# Reading a minibinder interface on a histidine kinase

The target is a histidine kinase from Streptomycetaceae, possibly just one domain of it. Its binding site combines a largely hydrophobic helical face, acidic side chains along that face, and a neighboring patch of loop and helix.

Target sequence: MKVSEVMSAPAVAVPARTHLREAARRMDAYDVGCVLVTDGGELCGIVTDRDLAVRVLTRGLDAGTRVDEVMTRPVTTVAATDDIHVAYRAFRRSGVRRLPVLDGRRVVGVLAVDDLLMDVFLRIGDLLGPVAWSVVKEPPGPPSMQRKT

The starting design is a 91-residue minibinder that meets the site mainly with two helices.

Starting sequence: HSSDDGDDSEELQQFYRNRKRRKYPQMFGLLIRVLRQILIIIPHASGEGKRILKAIARLARAAYRYFSRLTPVSPALRRLFNRLFSQIDAY

Every structure and every change in binding described here is a computed prediction, not an experimental observation. A script chooses the changes, and each mutant is compared with the baseline, the best design so far. Residues belong to the binder unless marked as the target's.

## The helical face around target F121

Q: I41 packs against target L128, V131 and A132, while L59 and A63 rest on target F121. How does I41R+L59Y+A63R fare?

A: The calculation strongly disfavors it and finds no reliable binding arrangement. Two charged side chains and a bulky ring probably fit poorly on this hydrophobic surface, though their effects cannot be separated.

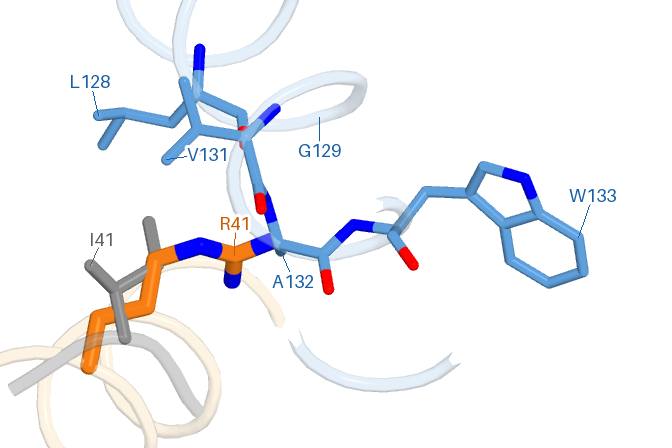
I41R overlaid on the baseline pose near target L128, V131 and A132, with the old side chain gray, the new one orange and target residues blue. Here and below, any dashes link polar atoms that lie close in one sampled model; some don't hold up in repeat predictions, and the text doesn't count them.

Q: L12 grazes target Y30, R17 has no stable partner, and I38 brushes target L128. What comes of L12A+R17W+I38P?

A: This mutant is heavily disfavored, and its placement is uncertain. Such light contacts explain little. A plausible cause is P38, since proline lacks the backbone NH needed to continue the first helix.

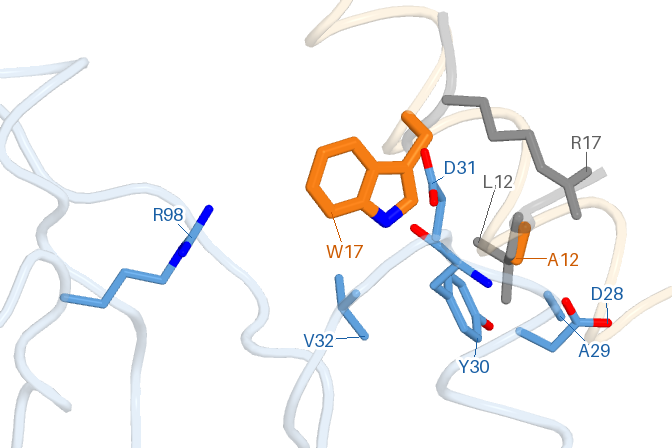
R17W and L12A overlaid on the baseline pose near target A29, Y30 and D31.

Q: M27 lies against target L117, M118 and F121, and L59 also meets that phenylalanine. Y66 hydrogen-bonds to target R97 and D114. What about M27G+L59F+Y66R?

A: It is disfavored by a wide margin, with no dependable complex to inspect. Three interface positions change together, so none can be singled out.

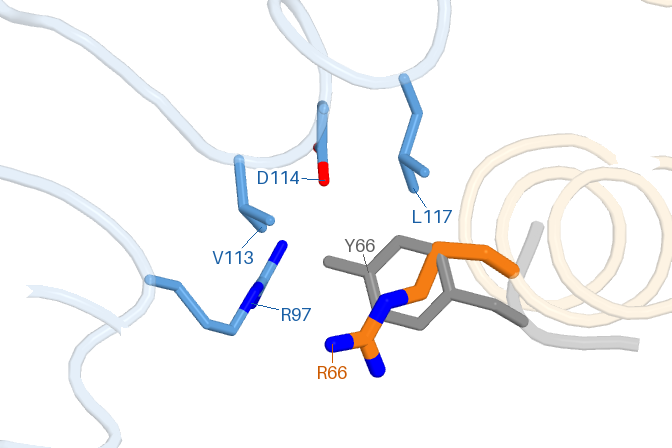
Y66R overlaid on the baseline pose beside target R97, D114 and L117.

## The edges near target Y30 and D114

Q: S2 makes no lasting contact, L12 only skims target Y30, and Q26 leans on target M118. Where does S2N+L12N+Q26M land?

A: The calculation favors it, and it becomes the baseline. N2 stays free, while N12 and M26 keep much the same contacts as their predecessors. Elsewhere, D8 gains a hydrogen bond to target Y30, K20 gains one to the backbone of target D31, and R19 reaches target S8. The benefit may come from this edge settling more closely.

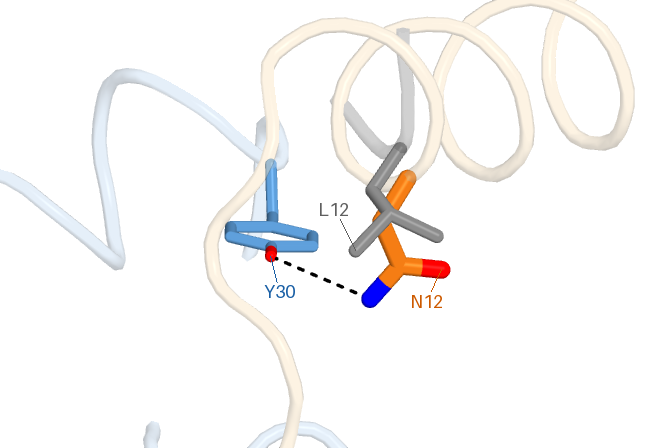
L12N beside target Y30.

Q: P25 has no regular contact with the target, and L70 lightly touches target R97 and D114. How does P25N+L70K compare?

A: This pair is favored and carried forward. K70 forms a salt bridge with target D114, giving that acid a complementary partner. N25 makes no steady contact, but removing proline may relax the first helix. Nearby, K23 gains a hydrogen bond to target S8 and Y16 loses one to the backbone of target P10. Either change could supply the gain.

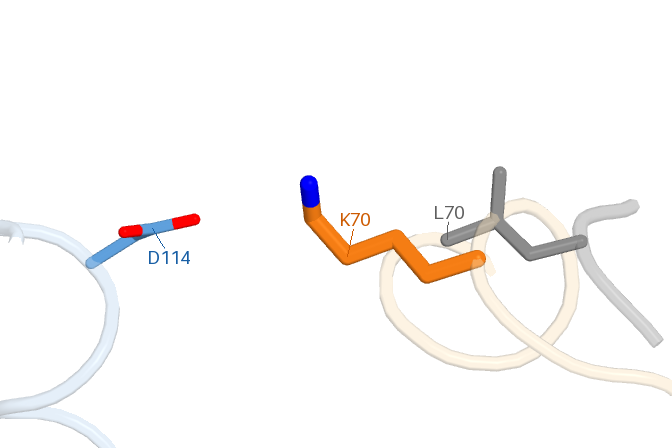
L70K beside target D114, with the old binder overlaid on the new pose.

Q: D8 forms a salt bridge with target R25 and a hydrogen bond with target Y30, although target E22 carries a like charge nearby. M27 and L31 both meet target F121. What happens with D8E+M27Q+L31F?

A: The calculation sharply disfavors it and cannot place it with confidence. A longer acid could miss its partners, a polar amide could suit the hydrophobic patch poorly, or the added ring could crowd it.

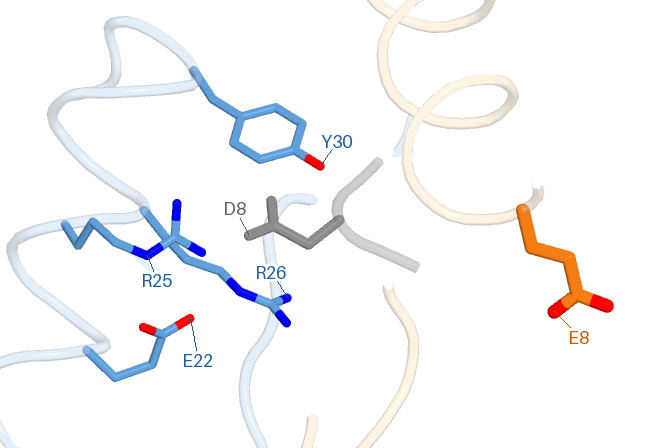
D8E overlaid on the baseline pose among target E22, R25, R26 and Y30.

## The patch around target M118

Q: K23 pairs with target D115, hydrogen-bonds to target S8 and packs on target V6 and M118. M27 covers target L117, M118 and F121. How does K23M+M27F do?

A: It is strongly disfavored. F27 keeps the same hydrophobic partners, but M23 only brushes target M118. Losing the lysine's salt bridge and hydrogen bond is a likely cost, which new packing by I40 and I41 on target W133 apparently cannot offset.

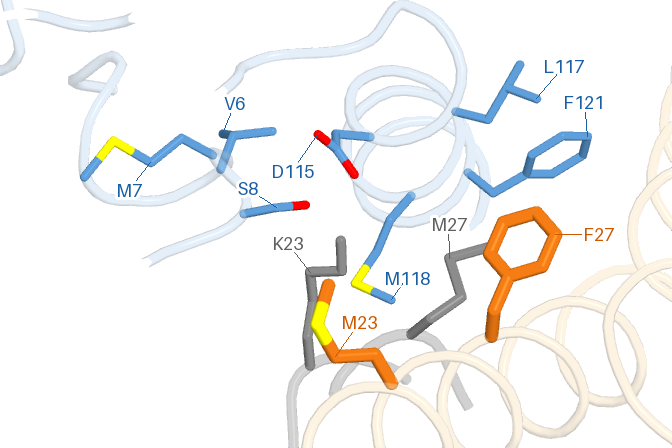
K23M and M27F near target S8, D115, M118 and F121.

Q: D8 engages target R25 and Y30, while M27 and A63 share target F121. What is the verdict on D8V+M27V+A63W?

A: The mutant is greatly disfavored, and no trustworthy pose emerges. Valine cannot make the acid's polar interactions, and tryptophan may overfill the space occupied by alanine. Both large replacements of A63 fare poorly, though always alongside other changes.

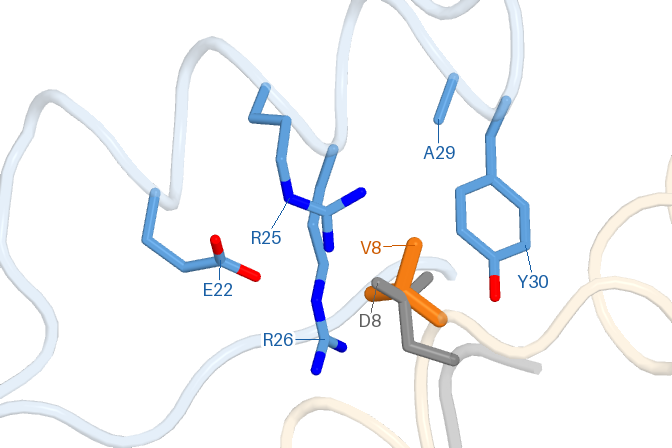
D8V overlaid on the baseline pose near target R25, R26 and Y30.

Q: M26 and M27 both touch target M118, with M27 also reaching target L117 and F121. Y66 hydrogen-bonds to target D114. What does M26R+M27G+Y66R bring?

A: It is favored by the calculation and becomes the new baseline. R66 makes a salt bridge with target D114. R26 has no steady partner and G27 scarcely reaches target M118, but Y24 and F67 now pack on that methionine, perhaps using room that glycine frees.

M27G and Y66R also appear in the disfavored mutant containing L59F. That casts suspicion on an aromatic ring at position 59, but position 26 and the baseline differ too, so the comparison does not isolate it.

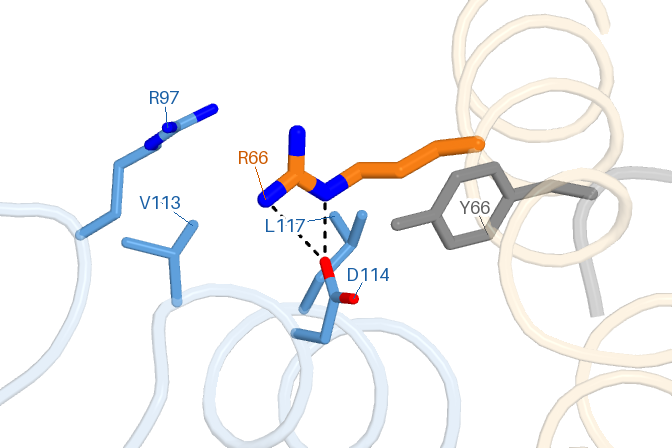
Y66R beside target R97, D114 and L117.

## The target loop at A9 and P10, and the central helices

Q: R19 hydrogen-bonds to the backbone of target A9 and P10. I40 contacts target A132 and V135, and F67 covers target D114, L117 and M118. How is R19K+I40V+F67N judged?

A: The calculation disfavors it heavily. K19 retains the bond to target A9, but V40 and N67 lose steady contact, and K23 and Y24 stop packing on target M118. Thinner hydrophobic packing is the likeliest explanation.

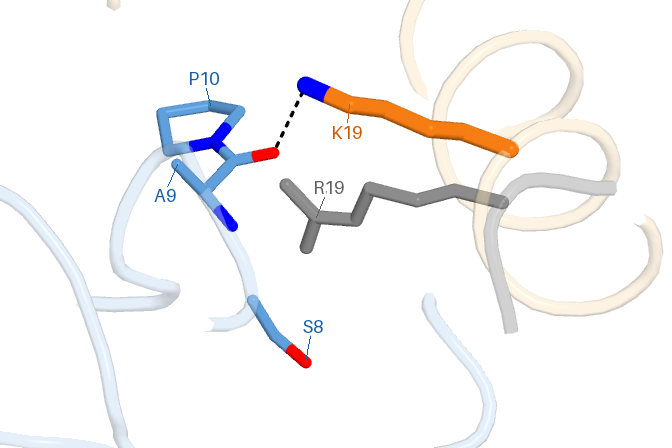
R19K beside target S8, A9 and P10.

Q: R19 holds that same loop, while I38 and L53 only graze target L128. What follows from R19Y+I38F+L53N?

A: It is disfavored by a large margin. The binder shifts, Y19 lands on target D49, R50 and A53, and A63 leaves target F121. Neither F38 nor N53 keeps a stable contact. The original residues may support the binder's own helix packing, so the cause need not lie at position 19.

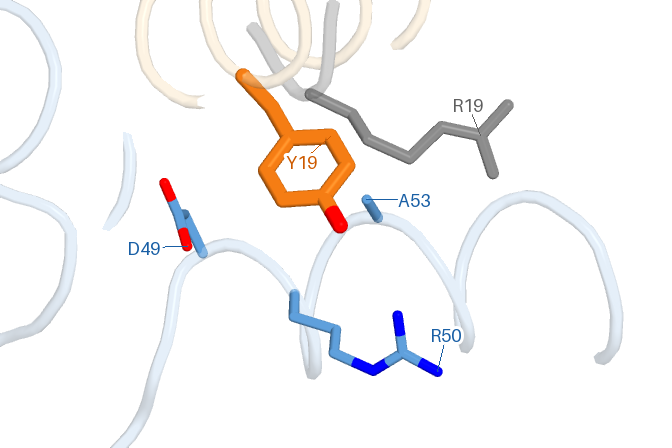
R19Y near target D49, R50 and A53, with the old binder overlaid on the new pose.

Q: R17 hydrogen-bonds to the backbone of target A29, G27 barely reaches target M118, and V34 sits on target F121 and I124. How does R17H+G27Q+V34Q turn out?

A: This combination is strongly disfavored, and the binder moves. H17 keeps the backbone bond, and Q34 meets target F121 and L122. Q27 now packs on target M118, while K23 and Y24 lose it. Glutamine may displace those neighbors at position 27 and bring unwelcome polarity at position 34.

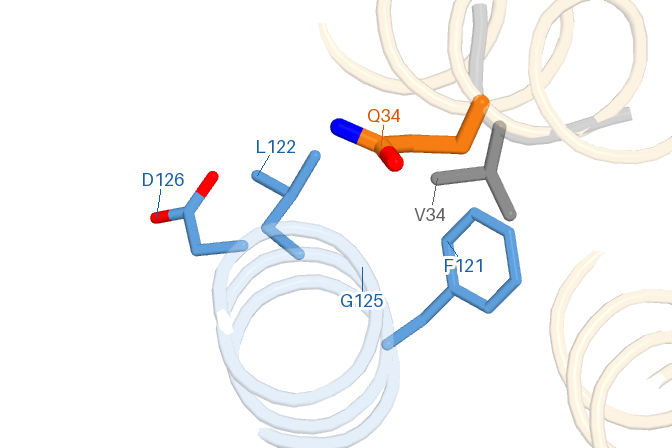
V34Q near target F121 and L122, with the old binder overlaid on the new pose.

Q: D8 pairs with target R25 and Y30, R19 binds the loop backbone, and L30 packs against target M118 and L122. What about D8V+R19K+L30V?

A: The calculation disfavors it, though less severely. V8 rests on target R26 without the former polar bonds, K19 only skims the loop, and V30 trades target M118 for target F121. Lost polar anchors probably contribute. The milder outcome also suggests that R19K alone does not account for the large drop with I40V and F67N.

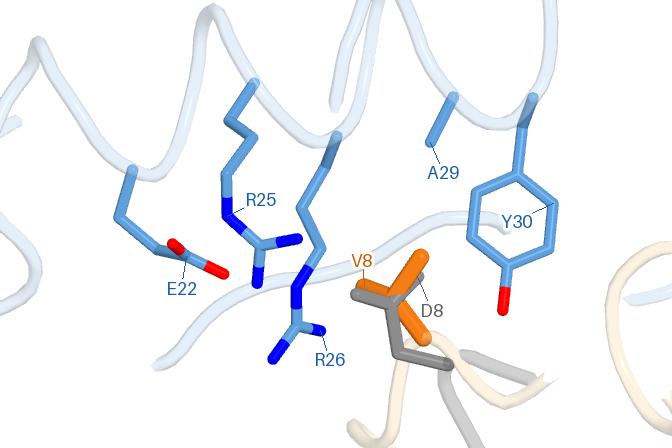
D8V among target E22, R25, R26 and Y30.

## Along the first helix and its leading loop

Q: D5 brushes target A13 and R26. Y24 hydrogen-bonds to target D114 and packs on target M118, and I40 meets target A132 and V135. How does D5Q+Y24N+I40L perform?

A: It is heavily disfavored. Q5 and N24 have no lasting partners, and L40 merely grazes target W133. I41 also moves onto that tryptophan and off target V131 and A132, while H44 loses target V135. The shorter side chain at 24 and altered branching at 40 may loosen separate parts of the interface.

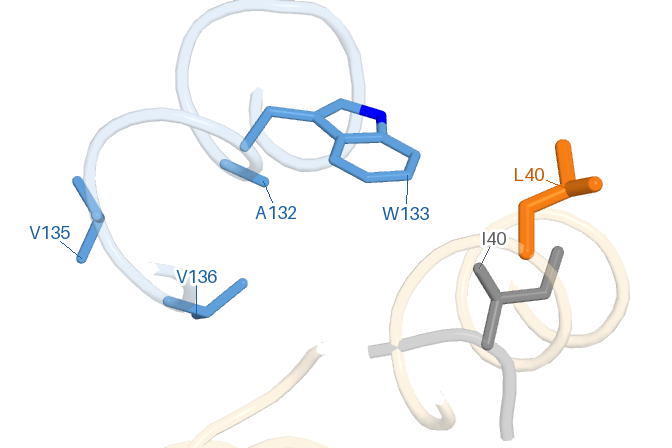
I40L near target A132, W133 and V135.

Q: R17, R19 and Q37 hydrogen-bond to the target backbone, at A29, at A9 and P10, and at G125, respectively. What is the result of R17Y+R19V+Q37F?

A: The mutant is disfavored by the calculation. Y17 loses steady contact and V19 hardly touches target A9. F37 spreads over target G125, L128, G129 and A132, but this broader packing apparently fails to repay the lost hydrogen bonds.

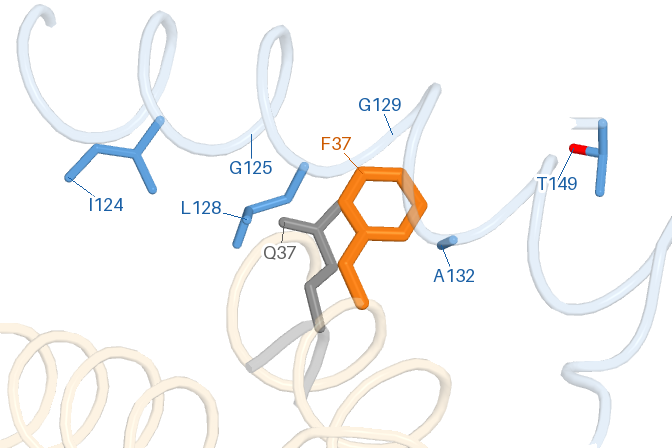
Q37F against target G125, L128, G129 and A132.

Q: H1 has no stable partner, D5 lightly touches target A13 and R26, and R19 bonds to target A9 and P10. Where does H1N+D5E+R19N stand?

A: The calculation rates it about the same, so the baseline stays. N1 remains free. E5 packs on target A13 and T38 and forms a backbone hydrogen bond with target R26, while N19 keeps the bond to target A9. Arginine thus seems replaceable at 19, although E5 may be masking a loss.

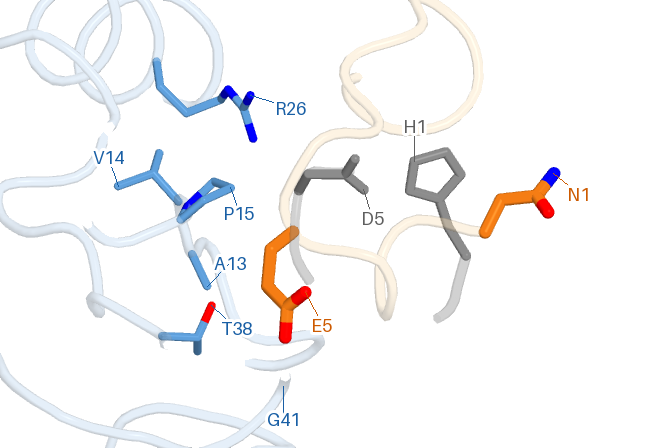
D5E and H1N, with target A13, R26 and T38.

## What this target wants from a binder

The best design carries S2N+L12N+P25N+Q26R+M27G+Y66R+L70K relative to the start. The calculation strongly favors it over the starting design and models its interface confidently.

Final sequence: HNSDDGDDSEENQQFYRNRKRRKYNRGFGLLIRVLRQILIIIPHASGEGKRILKAIARLARAAYRRFSRKTPVSPALRRLFNRLFSQIDAY

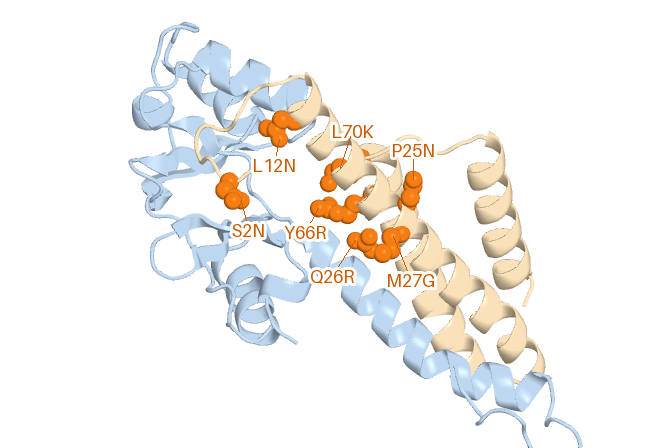
The final complex, with the target pale blue, the binder pale orange and side chains that differ from the start shown as orange spheres.

Because the changes come in groups, these preferences are inferred. The predictions favor a closely fitted hydrophobic center: L31, V34, L59, A60 and A63 around target F121, with Y24, L30 and F67 covering target M118. Glycine at 27 suits this arrangement, and I40 and I41 extend the packing toward target A132.

Around that center, they favor positive side chains facing the target's acids: R66 and K70 at D114, K23 at D115, K20 at D31 and R33 at D126. The binder's acidic D8 complements target R25, while hydrogen-bond donors at 17, 19 and 37 reach exposed target backbone.

The predictions weigh against combinations that put bulk at 59 or 63, charge or polarity at 41 or 34, or proline within the first helix. They also disfavor those that shrink Y24 or F67, or exchange polar anchors for hydrophobic side chains.